# Fitting a nanobody to a bacterial four helix bundle protein

The nanobody covers a patch of helices and adjoining loops on its target, a bacterial four helix bundle protein. This surface offers a pair of arginines, several acidic side chains, exposed loop backbone and hydrophobic spots along the helices.

Target sequence: MRDYTKIQAWRLADDLAVTIYERTRRFPREELYGLTAQLRRAACSVPSNIAEGAARESKHDYLRFLYIARGSLAETQYLIHLSYRLGYLTDIDYRGLTEQVQIVFARLQGLIRAVQHEIGVSCPTRRR

Starting nanobody (VHH): DVQLVESGGGLVQPGGSLRLSCAASGFISSIDYMGWFRQAPGKEREFIGAIRLREDSTFYAVSVKGRFTISRDNSKNTLYLQMNSLRPEDTAVYYCAAEPSPNPGGPGRIPYWGQGTLVTVSS

Residues are numbered sequentially along each chain, not by an antibody scheme. At the start, the binder's CDR1 and CDR2 loops meet target Arg23, Arg26 and Asp93, while CDR3 follows the target from Leu86 to Ile92. Binder framework residues Phe37, Phe47 and Val62 rest against the helices.

All structures here are computed, and every verdict on binding is a prediction from a modelled interface, not a measurement. Each mutant is built on the running best and compared with it, beginning with the starting nanobody.

## Around the target's arginine pair

With glutamate in place of Arg52 and phenylalanine in place of Ala97, would you call the nanobody a stronger or weaker binder?

Result: Far weaker, by prediction. Binder Arg52 forms a salt bridge with target Asp93, lies against target Arg23 and hydrogen bonds to its backbone. Binder Ala97 only grazes target Ile92. The mutant has no reliable bound structure. Glutamate may repel Asp93 and the ring may crowd Ile92, but the two effects cannot be separated.

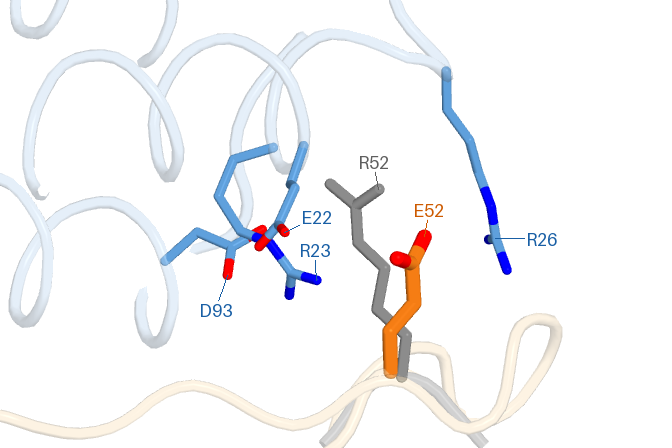
Glutamate in place of Arg52, overlaid on the earlier pose near target Glu22, Arg23, Arg26 and Asp93, with the old side chain gray, the new one orange and target residues blue. Throughout, dashed lines are the polar contacts of just the one model drawn; the text counts only contacts that most of the models share.

What happens to binding if the binder takes lysine in place of Asp32 and phenylalanine in place of Ala98?

Result: Predicted binding gets much weaker. Binder Asp32 makes a salt bridge with target Arg26, and binder Ala98 brushes target Ile92. The mutant cannot be placed with confidence. Lysine would turn an attraction into a repulsion, though the added bulk of phenylalanine could also contribute.

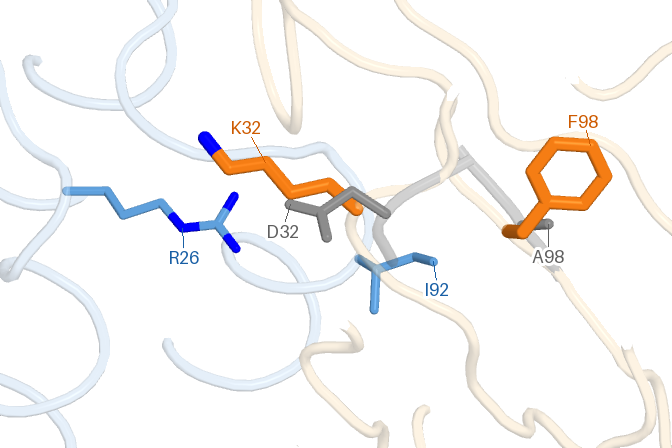
Lysine in place of Asp32 and phenylalanine in place of Ala98, overlaid on the earlier pose with target Arg26 and Ile92.

Is a binder with glutamine in place of Asp32 and leucine in place of Gly106 worse than the running best?

Result: Yes, it is predicted to bind far worse. Glutamine lacks the charge that pairs binder Asp32 with target Arg26. Leucine adds bulk where binder Gly106 just reaches target Gly87. Either could matter, and the new contacts are uncertain.

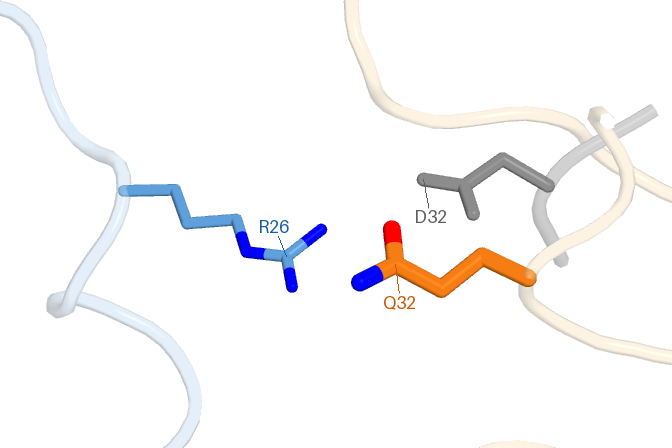
Glutamine in place of Asp32, beside target Arg26.

## CDR3 and its neighbouring loops

Suppose the binder carries only arginine in place of Gly106. What would happen to its binding?

Result: It would probably weaken, according to the model. The light contact between binder Gly106 and target Gly87 explains little, and no dependable pose emerges for the mutant. Glycine allows backbone shapes that other residues resist, so this part of CDR3 may need its flexibility or small size.

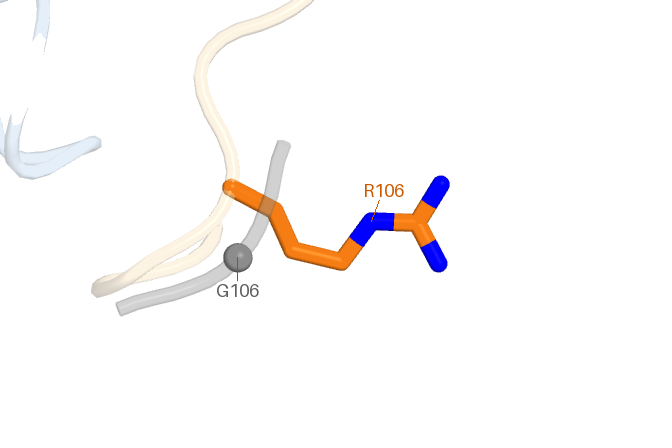
Arginine in place of Gly106, with no target residue close enough to draw.

If you try glutamine in place of Ser57 and serine in place of Pro104 in the binder, what outcome would you anticipate?

Result: A large decline in predicted binding. Binder Ser57 hydrogen bonds to target Arg23, while binder Pro104 nestles against target Pro28 and Tyr88. The mutant's placement is unresolved. Glutamine may be too long for the same bond, and serine lacks proline's rigid, nonpolar ring.

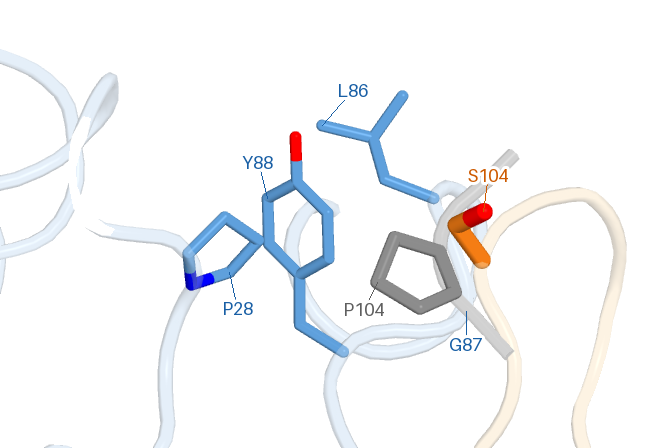
Serine in place of Pro104, with target Pro28, Leu86, Gly87 and Tyr88.

Would you expect glutamate in place of Asp32 and isoleucine in place of Gly35 to loosen this binder's hold?

Result: Yes, the modelled hold loosens greatly. Glutamate keeps the charge that binder Asp32 offers target Arg26, but reaches farther. Isoleucine puts a branched side chain where binder Gly35 skims target Ile92. Without a trustworthy pose, a misaligned salt bridge and crowding both remain possible.

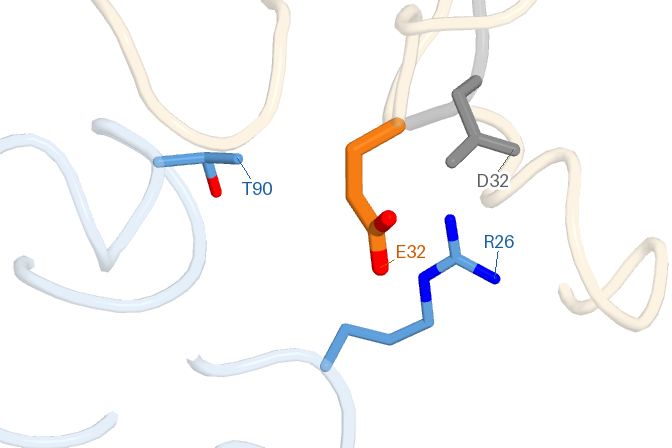
Glutamate in place of Asp32, near target Arg26 and Thr90.

With isoleucine in place of Asn103, would you call the nanobody a stronger or weaker binder?

Result: Much weaker, as computed. Binder Asn103 has only glancing contact with target Gly87, and the mutant finds no convincing position, so contacts do not explain the loss. One possibility is that asparagine supports a turn that suits branched isoleucine poorly.

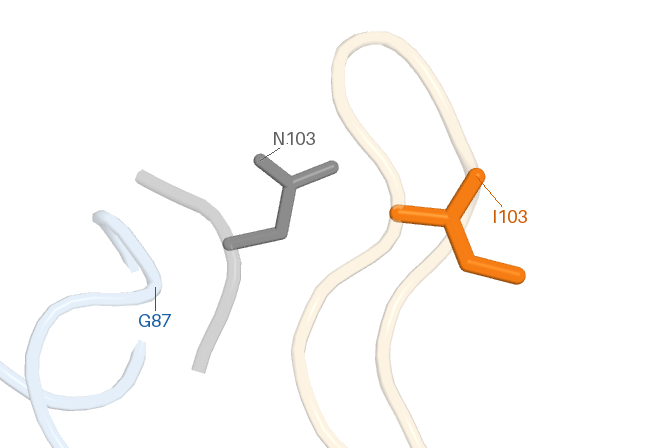
Isoleucine in place of Asn103, overlaid on the earlier pose beside target Gly87.

## Along the target from Leu86 to Asp93

What happens to binding if we go with phenylalanine in place of the binder's Tyr33?

Result: Predicted binding gets far weaker. Binder Tyr33 rests on target Thr90 and Asp93, while the mutant's contacts cannot be assigned. The swap removes only a hydroxyl, which suggests that a wholly nonpolar side chain is a poor match for these polar neighbours.

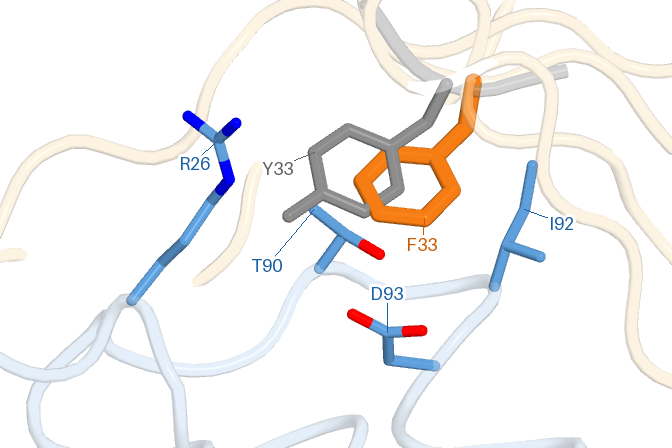
Phenylalanine in place of Tyr33, with target Arg26, Thr90, Ile92 and Asp93.

Is the binder worse than the running best with lysine in place of Tyr33 and tryptophan in place of Gly105?

Result: Yes, it is expected to bind much worse. Lysine removes the ring that lies on target Thr90 and Asp93. Binder Gly105 shares a backbone hydrogen bond with target Leu86, a close approach that bulky tryptophan could disrupt. The modelled complex is unreliable, and neither swap can be singled out.

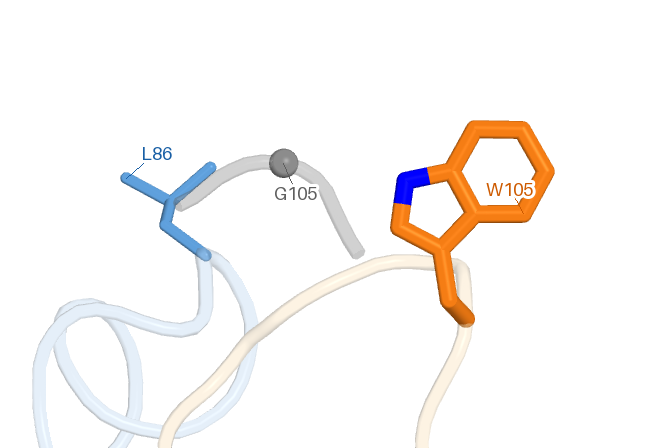
Tryptophan in place of Gly105, overlaid on the earlier pose beside target Leu86.

Suppose the binder has asparagine in place of Pro111. What would happen to its binding?

Result: It is predicted to weaken sharply. Binder Pro111 sits against target Asp91, and the mutant has no well-defined bound position. Proline restricts the backbone, so asparagine may cost both that contact and some bracing of CDR3.

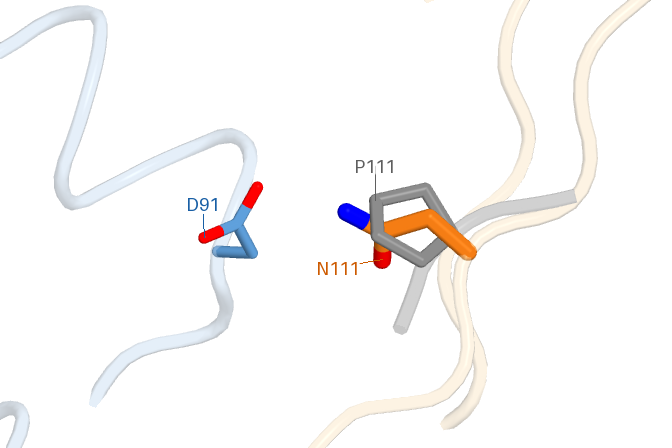
Asparagine in place of Pro111, overlaid on the earlier pose beside target Asp91.

## CDR2 and binder position 101

If you try asparagine in place of Phe59 and tyrosine in place of Ser101 in the binder, what would you anticipate?

Result: A steep decline in computed binding. Binder Phe59 lies across target Thr19, Arg23, Gly96 and Leu97, while binder Ser101 hydrogen bonds to target Arg26. Small, polar asparagine probably cannot cover the same patch, and tyrosine may not fit. With the mutant's pose in doubt, either could be responsible.

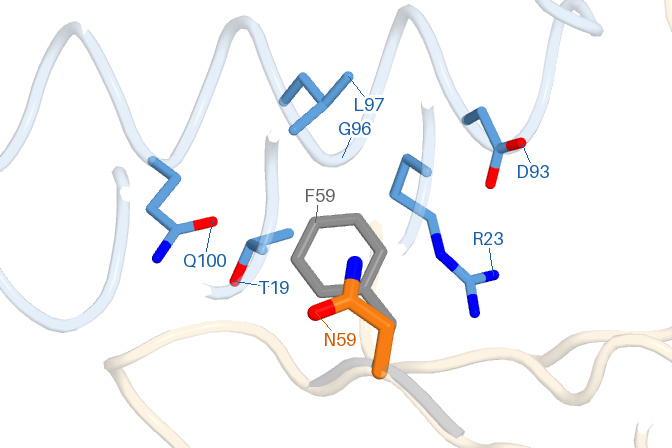
Asparagine in place of Phe59, overlaid on the earlier pose with target Thr19, Arg23, Asp93, Gly96, Leu97 and Gln100.

Would you expect glycine in place of Asp56 and alanine in place of Ser101 to loosen this binder's hold?

Result: Yes, the predicted hold loosens a great deal. Binder Asp56 has no consistent target contact, though glycine there might make CDR2 floppier. Alanine cannot reproduce serine's hydrogen bond to target Arg26. No credible pose is available, and the cause remains unclear.

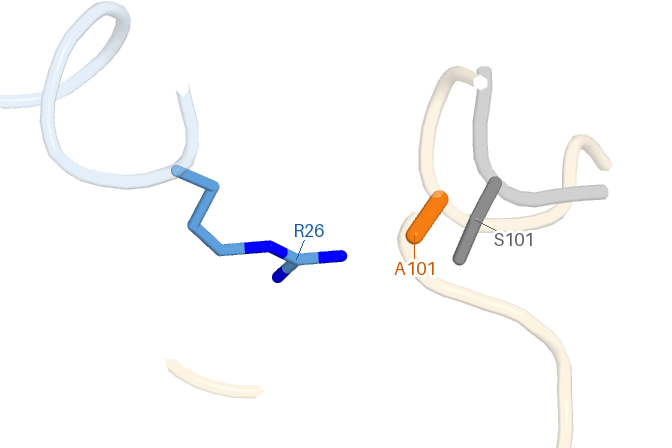
Alanine in place of Ser101, near target Arg26.

With asparagine in place of Thr58 and proline in place of Ser101, would you call the nanobody a stronger or weaker binder?

Result: Stronger, by prediction, and both swaps carry forward into the new running best. Binder position 58 trades a faint contact with target Glu22 for one with target Arg23. Binder Pro101 loses serine's bond to target Arg26 and makes no lasting contact, but binder Asn103 gains a backbone-to-backbone hydrogen bond with target Gly87. Proline may steady CDR3 in a useful shape, although neither swap is tested alone.

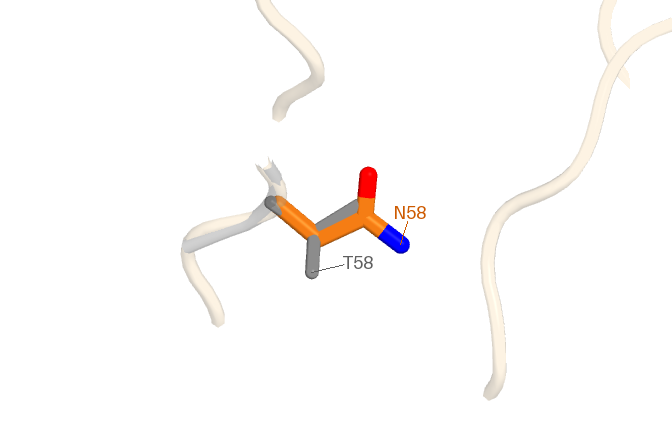
Asparagine in place of Thr58, with no target residue near enough to draw.

## Facing target Gly87 and Thr90

What happens to binding if this running best takes isoleucine in place of Asn103?

Result: Predicted binding gets weaker, so asparagine stays. The backbone hydrogen bond to target Gly87 disappears, and the isoleucine merely brushes target Leu86 and Gly87. Because a side-chain swap costs a backbone bond, a change in loop shape is a reasonable inference.

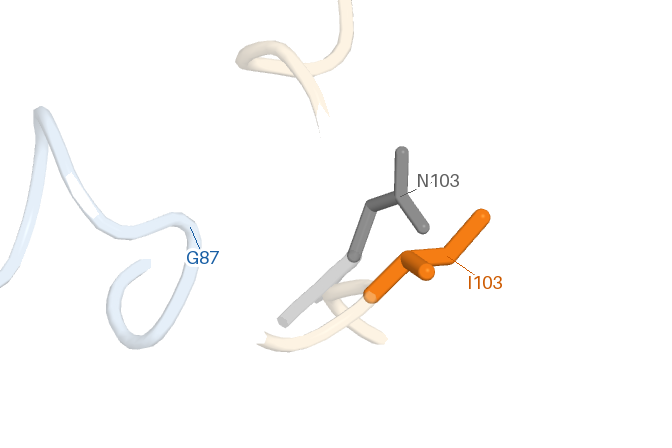
Isoleucine in place of Asn103, beside target Gly87.

Is the binder worse than the running best with glutamate in place of Tyr33?

Result: No, it is predicted to bind far better, and the swap is kept. Binder Tyr33 lies against target Thr90, Ile92 and Asp93. Glutamate still rests on Thr90 and Ile92, adding a hydrogen bond to Thr90 and a salt bridge with target Arg23. These bonds, which phenylalanine cannot offer, appear to outweigh the like charge of nearby Asp93.

Elsewhere, binder Arg52 gains packing and a backbone hydrogen bond with target Arg23, contacts it also has in the starting design, and binder Ala97 settles against target Ile92. Binder Glu99 loses its hydrogen bond to target Thr90 but also its unfavorable closeness to target Asp91.

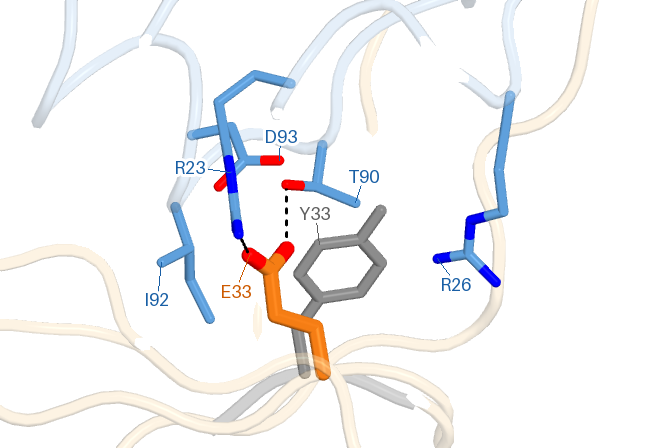
Glutamate in place of Tyr33, with target Arg23, Arg26, Thr90, Ile92 and Asp93.

## The whole interface

The best design overall has glutamate in place of Tyr33, asparagine in place of Thr58 and proline in place of Ser101. Its interface is confidently modelled, and it is predicted to bind far better than the start.

Final sequence: DVQLVESGGGLVQPGGSLRLSCAASGFISSIDEMGWFRQAPGKEREFIGAIRLREDSNFYAVSVKGRFTISRDNSKNTLYLQMNSLRPEDTAVYYCAAEPPPNPGGPGRIPYWGQGTLVTVSS

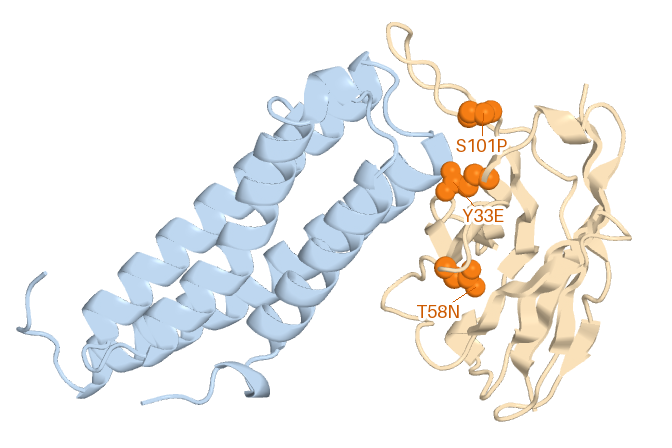
The final complex, with the target pale blue, the binder pale orange and side chains that differ from the start shown as orange spheres.

The predictions favor complementary charges: binder Asp32 opposite target Arg26, binder Glu33 reaching target Arg23 and Thr90, and binder Arg52 paired with target Asp93. Aromatic and nonpolar binder residues cover the helices, namely Phe59 and the untested Phe37, Phe47 and Val62.

Along the target's loop, they favor a CDR3 rich in proline and glycine. Binder Pro102, Pro104 and Pro111 supply packing, binder Glu99 bonds to the backbone of target Asp91 and Ile92, and binder Asn103, Gly105 and Gly106 pair their backbones with target Leu86 or Gly87.

In the binder, single swaps argue against phenylalanine at 33, isoleucine at 103, arginine at 106 and asparagine at 111. Paired swaps suggest, less firmly, avoiding charge reversal at 32 or 52, loss of the ring at 59, and bulky side chains at 35, 97, 98 or 105.